# Side-chain preferences of a minibinder against a DUF86 domain-containing protein

The starting design is a 65-residue minibinder that lays its third helix across a largely helical face of a DUF86 domain-containing protein. All structures and binding outcomes here are computed predictions, and none comes from an experiment.

Target sequence: MSDKNPIIFLEHIIESIECIDEYLGGVSLAEFKSDKKTHDAVIRQLEIIGEAVKNLPEELRVKYTDLPWKEMAGLRDILIHHYFGVDLELTYEVVINDLKPIKEKIAVILNQLRSQ

Starting binder sequence: EEEEEEDELIEFHESFNFEDFEEPPTDGDGPFFRRLVKRQARQLRRFIRRVKRRRERRRRRRRRQ

This is the structural model for those sequences.
Amino acid sequence: MSDKNPIIFLEHIIESIECIDEYLGGVSLAEFKSDKKTHDAVIRQLEIIGEAVKNLPEELRVKYTDLPWKEMAGLRDILIHHYFGVDLELTYEVVINDLKPIKEKIAVILNQLRSQ
Amino acid sequence: EEEEEEDELIEFHESFNFEDFEEPPTDGDGPFFRRLVKRQARQLRRFIRRVKRRRERRRRRRRRQ
Repeated sequence: MSDKNPIIFLEHIIESIECIDEYLGGVSLAEFKSDKKTHDAVIRQLEIIGEAVKNLPEELRVKYTDLPWKEMAGLRDILIHHYFGVDLELTYEVVINDLKPIKEKIAVILNQLRSQ
Repeated sequence: EEEEEEDELIEFHESFNFEDFEEPPTDGDGPFFRRLVKRQARQLRRFIRRVKRRRERRRRRRRRQ
């Protein structure tokens, strides 16, 4: 179904962000870069986020323009074709700086959809 | 095999809009997300160009046989 229930995919995005937060609790950049298990798990969750975004109806994405929908989906598409050489410093910055505001805005969207 | 993987990568390159990410973010959430995508997209484009050149050399050698 091309018009899949957006609530499920928005919940998946939040869950993936929360997984990443758990993986990086108290982890420095140096530790993140040196721990292959951790940075591979984080990158895997970023791919899951992008896949969930691709399943959202376009109507929702154009309604909520203050989220980086294109970046989230585009990163997943790039990573599945070329995983090697991922910039771990920028990946860390995404986690530390971008994901919390993204999660908060998605939570607002979920509340709006659930009250309808 | 390697040629099947190369075919899929070239098809992706033809379908993916790399220009979407060339401009830096101006406002909004996800400025590091955009930088990461831009970085990874540039790396992938360079890799695909190398793959295309390698395939063309192989094709030319086959035609000479």

On that third helix, binder Phe33 reaches into a hydrophobic pocket lined by target Leu46, Met72, Leu75, Val94 and Ile102, with binder Phe32, Leu36 and Val37 alongside. Binder Asp29, Arg34 and Arg39 form salt bridges with target Lys105, Glu71 and Asp87, respectively. Binder Leu9, Phe12 and Phe16 cover a neighboring patch around target Asp77, Ile78 and His81.

Swaps always refer to the binder. Each variant is made from, and compared with, the baseline, meaning the best design so far.

## 1. Phe12Leu + Phe32Tyr + Phe33Gln

Phe12 rests on target Asp77, Ile78 and His81, Phe32 covers target Glu93, Val94, Asn97 and Asp98, and Phe33 occupies the pocket. The variant is strongly disfavored by the calculation. No reliable pose emerges. A polar glutamine in a hydrophobic pocket is a plausible cause, though the other swaps may contribute.

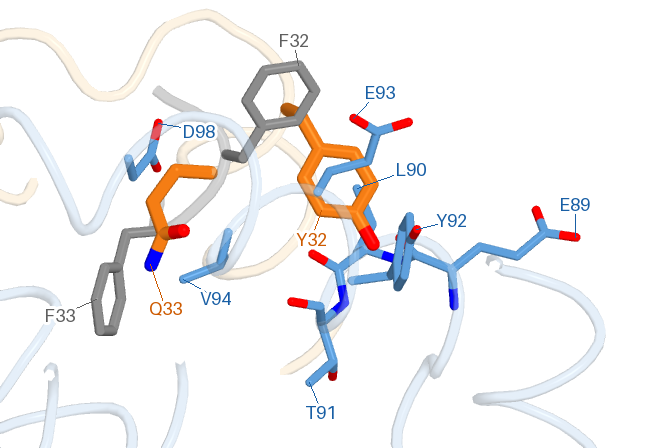
Phe33Gln and Phe32Tyr laid onto the baseline's pose near target Glu93, Val94 and Asp98, with old side chains gray, new ones orange and target residues blue. These views use one predicted model apiece and draw its polar contacts as dashes; the description keeps to bonds found in a majority of the models.

## 2. Leu9His + Gly30Tyr + Val37Tyr

Leu9 touches target His81, Gly30 grazes target Pro68 and Asp98, and Val37 meets target Glu71 and Leu75. The calculation disfavors this combination. Both tyrosines cover more surface, but His9 and binder Phe21 lose their contacts, suggesting that the added bulk unseats other parts of the binder.

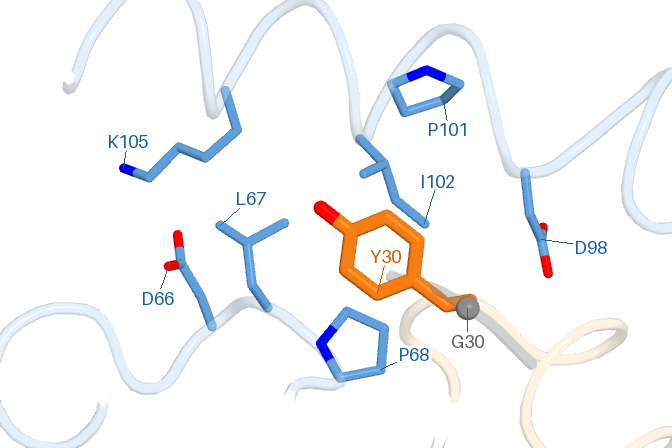
Gly30Tyr beside target Leu67, Pro68, Asp98, Pro101 and Ile102.

## 3. Phe32Val + Gln40Val + Phe47Tyr

Phe32 lies along the target's Glu93–Asp98 stretch, Gln40 hydrogen-bonds to the backbone of target Asp87, and Phe47 touches target His82. These swaps are disfavored by a wide margin. Val32 covers less of the stretch, Val40 cannot make the side-chain hydrogen bond, and Tyr47 has no lasting contact. Each loss could contribute.

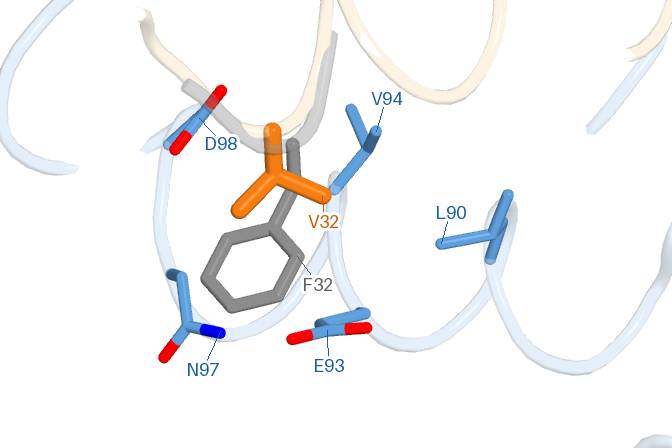
Phe32Val opposite target Glu93, Val94, Asn97 and Asp98.

## 4. Glu1Ser + Phe33Trp + Phe47His

Glu1 has no regular partner, Phe33 sits in the pocket, and Phe47 leans on target His82. The variant is favored by the calculation and becomes the baseline. Trp33 additionally reaches target Ile49 and Leu99 and hydrogen-bonds to the backbone of target Glu71, while binder Asp29 gains a backbone hydrogen bond to target Asp66.

Neither Ser1 nor His47 engages the target steadily. Tryptophan, with its larger ring and NH donor, is therefore the likeliest source of the gain, although it is not tested alone.

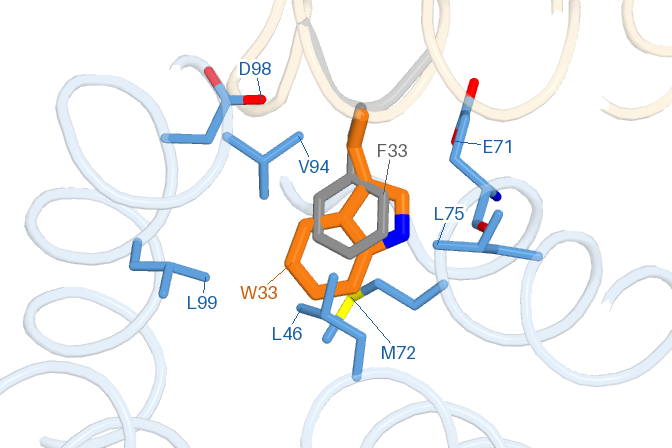
Phe33Trp among target Leu46, Glu71, Met72, Leu75, Val94 and Leu99.

## 5. Asp20Asn + Phe21Leu + Arg39Trp

Asp20 brushes target Lys70, Phe21 contacts target Lys70 and Glu71, and Arg39 pairs with target Asp87 while touching Leu90. This set is disfavored. Asn20 hydrogen-bonds to Lys70, but Leu21 leaves Glu71, and Trp39 gives up Leu90 and the salt bridge. The new bonds probably do not repay the lost charge pairing and packing.

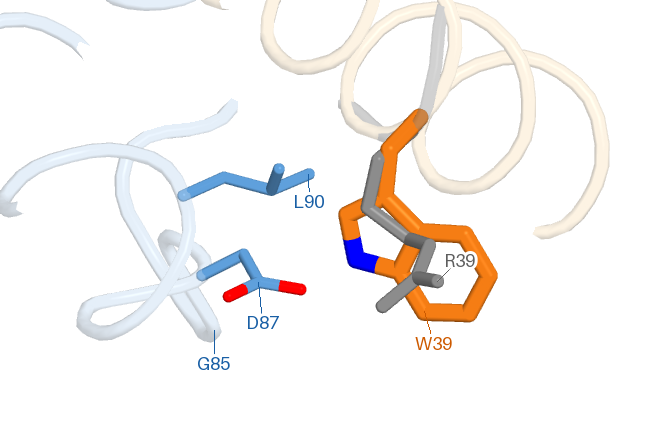
Arg39Trp near target Gly85, Asp87 and Leu90.

## 6. Phe21Tyr + Arg34Met + Leu44Phe

Phe21 lies against target Lys70 and Glu71, Arg34 forms a salt bridge with that glutamate, and Leu44 touches target Ile78. The calculation disfavors the variant. Tyr21 makes only glancing contact, Met34 meets Glu71 without a complementary charge, and Phe44 shifts to target His82. Binder Asp29 also loses target Lys105, so weaker electrostatic pairing may be involved.

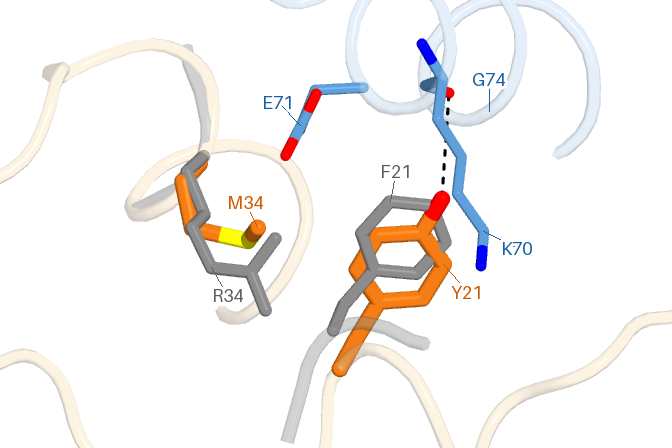
Phe21Tyr and Arg34Met beside target Lys70, Glu71 and Gly74.

## 7. Pro24Val + Asp29Pro + Arg62Pro

Of these loop residues, only Asp29 holds the target, through a salt bridge to Lys105 and a backbone hydrogen bond to Asp66. The calculation favors the variant, and all three swaps enter the baseline. Val24 now touches target Glu71, Pro29 trades the polar bonds for packing against target Asp66 and Leu67, and Pro62 has no regular partner. Proline may stiffen the loop in a suitable shape, but the credit cannot be divided among the swaps.

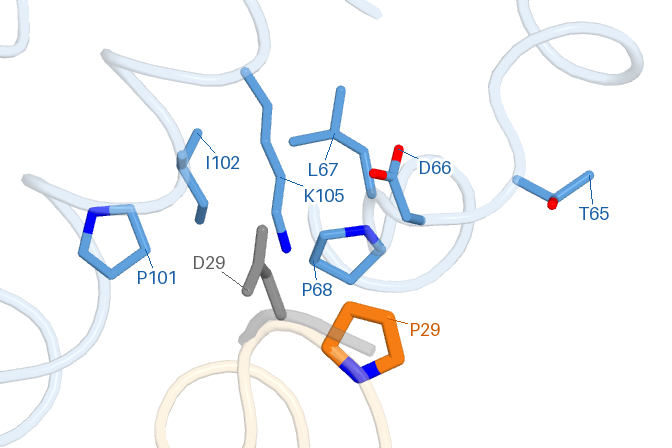
Asp29Pro near target Asp66, Leu67 and Lys105.

## 8. Phe16Leu + Trp33Tyr + Leu44Phe

Phe16 covers target Asp77 and Ile78, Trp33 fills the pocket, and Leu44 meets target Ile78, His81 and His82. Together the swaps are disfavored. Tyr33 loses target Leu46, Ile49, Leu99 and the bond to Glu71, Leu16 only skims Asp77, and Phe44 moves to target Tyr83 and Phe84. An underfilled pocket is a likely contributor.

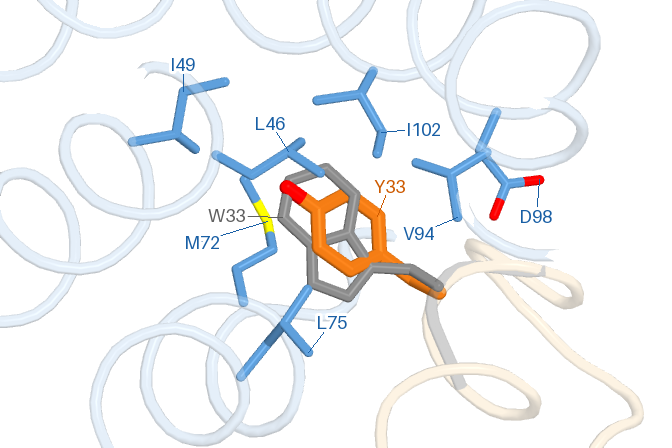
Trp33Tyr among target Leu46, Ile49, Met72, Leu75 and Ile102.

## 9. Phe12Thr + Phe16Leu + Phe32Tyr

Phe12 and Phe16 share the target's Asp77, Ile78 and His81, while Phe32 covers its Glu93–Asp98 stretch. The variant is disfavored by the calculation. Tyr32 keeps the same partners and Thr12 hydrogen-bonds to His81, but Leu16 loses Ile78, and binder Leu9 and Leu44 leave His81. Thinner coverage of this patch may be the cost.

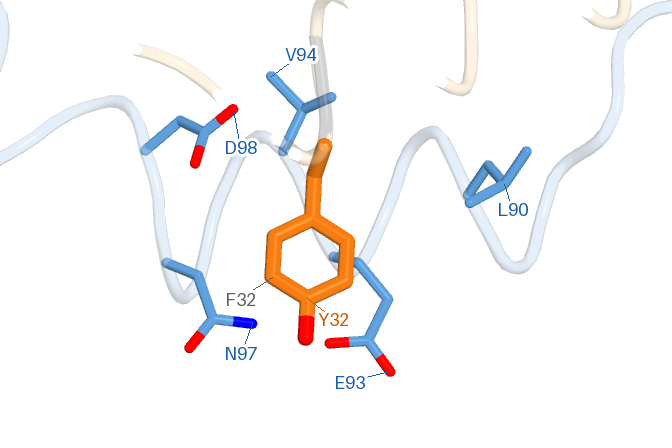
Phe32Tyr against target Glu93, Val94, Asn97 and Asp98.

## 10. Phe12Tyr + Arg35Leu + Arg39Leu

Phe12 contacts target Asp77 and His81, both arginines touch target Leu90, and Arg39 also pairs with target Asp87. The calculation strongly disfavors this set. Tyr12 shifts from Asp77 to target Ile80, Leu35 retains Leu90, and Leu39 scarcely reaches it. As in variant 5, the missing Asp87 salt bridge is a reasonable suspect.

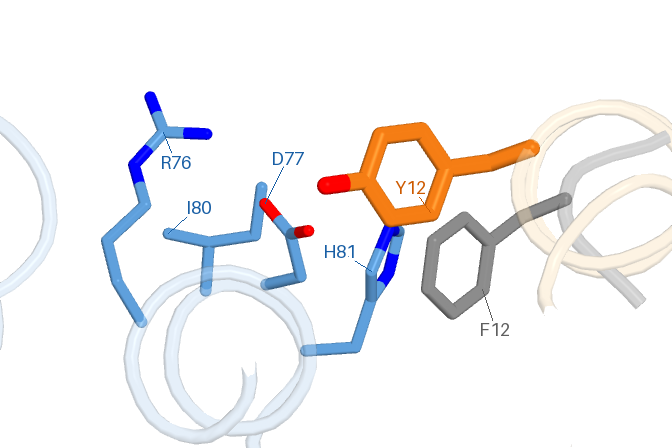
Phe12Tyr near target Asp77, Ile80 and His81.

## 11. Phe16Lys + Phe32Asn + His47Trp

Phe16 rests on target Asp77 and Ile78, Phe32 on the target's Glu93–Asp98 stretch, and His47, in this baseline, on target His82 and Phe84. The resulting design is disfavored. Asn32 adds a hydrogen bond to Asp98 but leaves target Asn97, while Lys16 and Trp47 disengage. The polar bond seems a poor exchange for the lost ring contacts.

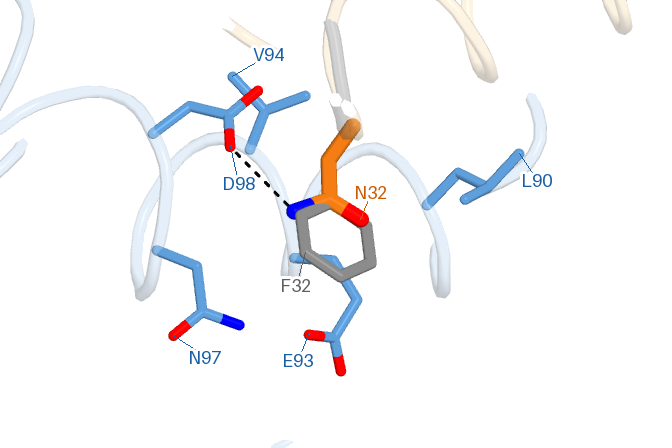
Phe32Asn beside target Glu93, Val94, Asn97 and Asp98.

## 12. Val24Ile + Asp27Thr + Val37Ile

Both valines touch target Glu71, Val37 also meets target Leu75, and Asp27 has no consistent contact. The calculation is essentially indifferent, so the baseline stays. Ile37 extends to target Gly74 and Ile78, Ile24 loosens from Glu71, and Thr27 remains free. Position 37 appears to tolerate a slightly larger aliphatic group.

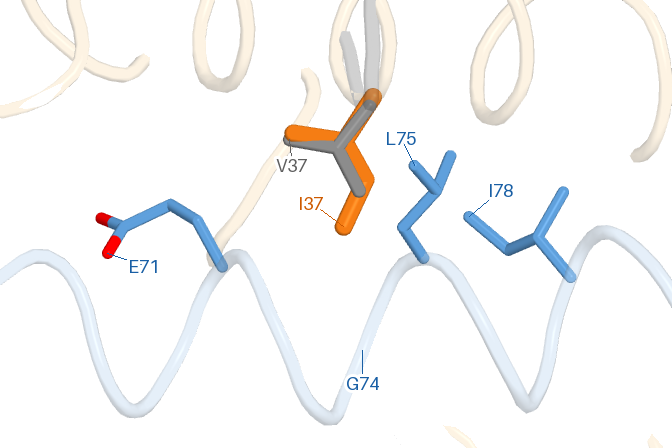
Val37Ile against target Glu71, Gly74, Leu75 and Ile78.

## 13. Leu9Ser + Phe32Trp + Arg35Glu

Leu9 touches target His81, Phe32 the target's Glu93–Asp98 stretch, and Arg35 target Leu90. This variant is disfavored by the calculation. Trp32 adds Leu90 and Glu35 keeps it, whereas Ser9 lets go of His81. That loss, or a new negative charge near an acidic surface, may outweigh the larger ring.

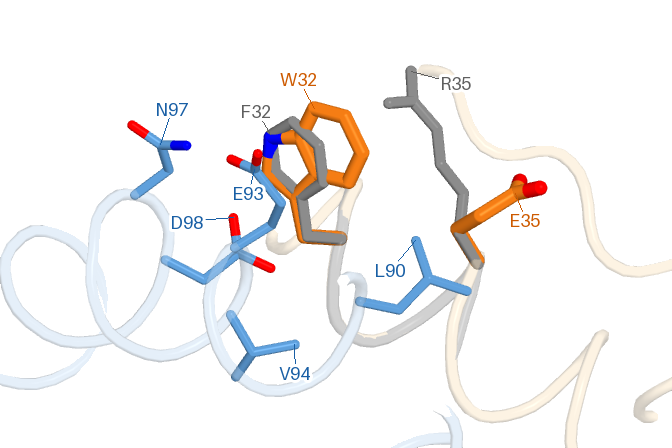
Phe32Trp and Arg35Glu near target Leu90, Glu93 and Asp98.

## 14. Pro31Lys + Val37Gly + Leu44Asn

Pro31 grazes target Asp98, Val37 sits on target Glu71 and Leu75, and Leu44 on target Ile78, His81 and His82. The combination is heavily disfavored. All three new residues make only faint contact. Removing two hydrophobic side chains probably loosens the fit, and glycine may also destabilize the helix.

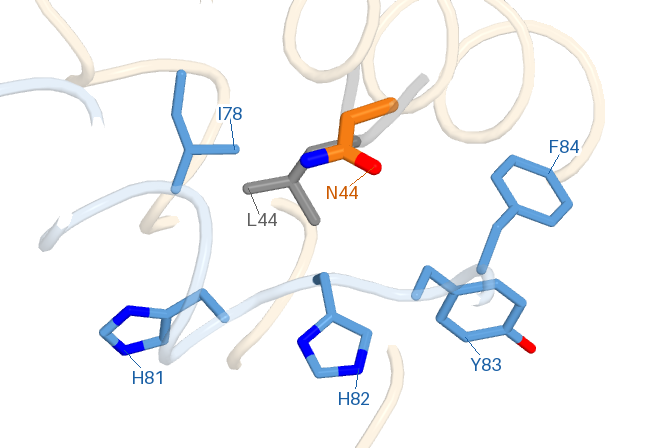
Leu44Asn near target Ile78, His81, His82 and Tyr83.

## 15. Val24Ile + Leu36Val + Val37Glu

Val24 touches target Glu71, Leu36 nestles among target Leu75, Leu90, Thr91 and Val94, and Val37 spans Glu71 and Leu75. The calculation disfavors the variant sharply and cannot place it with confidence. Ile24 is tolerated in variant 12, so suspicion falls on the shortened residue 36 and on Glu37, which would bring a negative charge against a leucine and another glutamate.

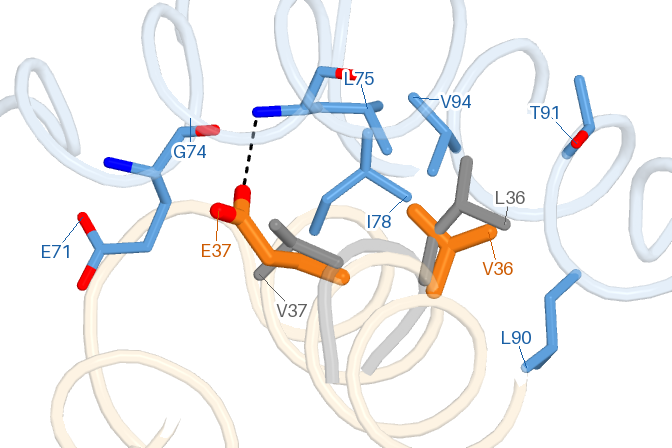
Leu36Val and Val37Glu with target Glu71, Leu75, Leu90, Thr91 and Val94.

## 16. Phe12Tyr + Gly30His + Phe32Arg

Phe12 meets target Asp77 and His81, Gly30 skims target Pro68 and Asp98, and Phe32 covers target Val94 and its polar neighbors. These swaps are disfavored. Arg32 forms a salt bridge with Asp98 but leaves Val94, and Tyr12 keeps only His81. His30 bonds to the backbone of target Asp66 as binder Val24 and Pro29 lose contact. The polar gains apparently fail to offset the lost packing.

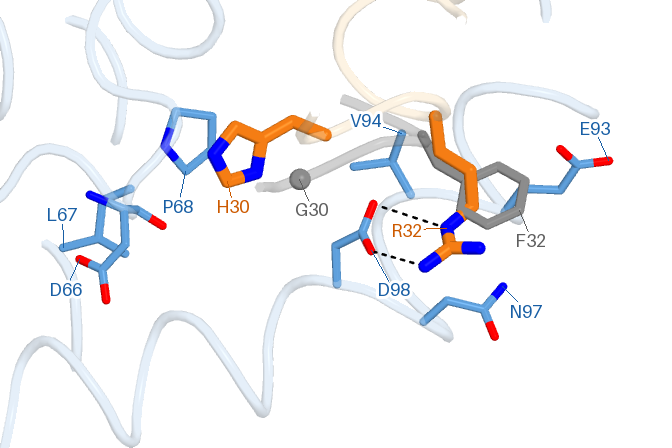
Phe32Arg and Gly30His near target Asp66, Pro68, Val94 and Asp98.

## 17. Pro29Arg + Phe32Ile + Gln43Lys

Pro29 lies against target Asp66 and Leu67, Phe32 follows the target's Glu93–Asp98 stretch, and Gln43 brushes target His82, Phe84 and Gly85. The calculation disfavors the set. Ile32 retains its partners and Lys43 bonds to the Gly85 backbone, but Arg29 and binder Val24 detach, pointing to a less well seated loop.

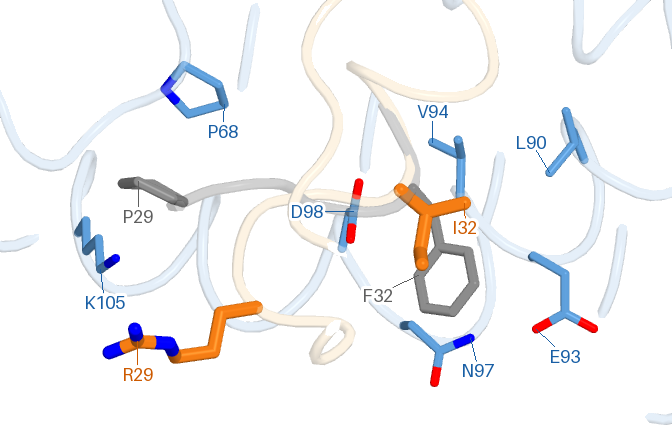
Phe32Ile and Pro29Arg with target Pro68, Val94, Asp98 and Lys105.

## 18. Arg34Met + Gln40Asn + Leu44Trp

Arg34 touches target Glu71, Gln40 meets target Leu75 and Val86 and bonds to the Asp87 backbone, and Leu44 contacts target Ile78, His81 and His82. The variant is strongly disfavored by the calculation. Met34 stays on Glu71, Trp44 loses Ile78, and Asn40 touches only Ile78. The shorter amide probably cannot reach Asp87, a bond also lost in variant 3.

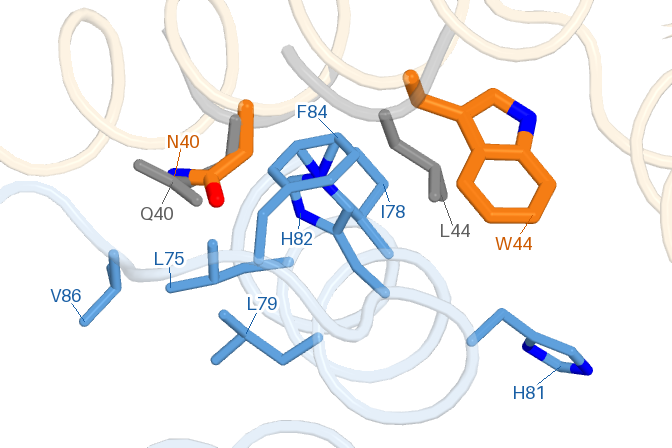
Gln40Asn and Leu44Trp near target Leu75, Ile78, His81, His82 and Val86.

## 19. Leu9Val + Leu36Val + Leu44Phe

Leu9 touches target His81, Leu36 sits among target Leu75, Leu90, Thr91 and Val94, and Leu44 meets target Ile78, His81 and His82. Replacing these leucines is disfavored. Val9 hardly reaches His81, Val36 loses Thr91, and Phe44 loses Ile78. Binder Trp33 also loses its bond to target Glu71, suggesting that modest changes of shape carry through to the pocket.

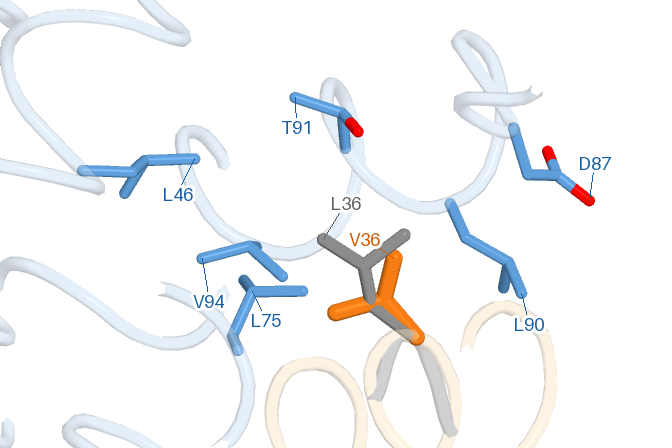
Leu36Val among target Leu75, Leu90, Thr91 and Val94.

## The resulting design and the target's preferences

The best design overall is variant 7, which carries Glu1Ser + Pro24Val + Asp29Pro + Phe33Trp + Phe47His + Arg62Pro. It is favored over the start, and its interface is predicted with confidence.

Final binder sequence: SEEEEEDELIEFHESFNFEDFEEVPTDGPGPFWRRLVKRQARQLRRHIRRVKRRRERRRRRPRRQ

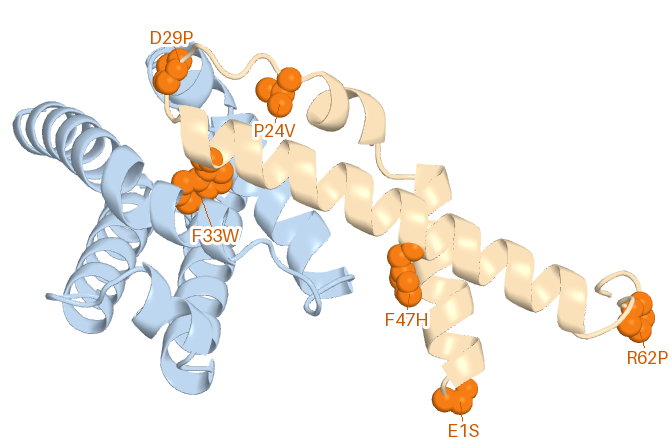
The final complex, with the target pale blue, the binder pale orange and side chains that differ from the start as orange spheres.

Because the swaps come in groups, preferences at single positions are inferences. The predictions favor an interface centered on binder Trp33, which fills the hydrophobic pocket and bonds to the backbone of target Glu71. Around it on the third helix, they favor phenylalanine at 32, leucine at 36 and 44, and valine or isoleucine at 37. Target Asp87 is best served by binder Arg39 for its charge and Gln40 for its backbone. At the edges, the favored binder keeps Leu9, Phe12 and Phe16 over target Asp77, Ile78 and His81, Phe21 by target Lys70, and the compact, nonpolar Val24 and Pro29 in the loop.

The predictions disfavor designs with a smaller, more polar residue at 33, bulk at 30, aromatics at 44, a shortened side chain at 36 or 40, a neutral residue at 39, or glycine, glutamate or tyrosine at 37. Across this surface, they favor keeping close hydrophobic packing over trading it for new polar bonds.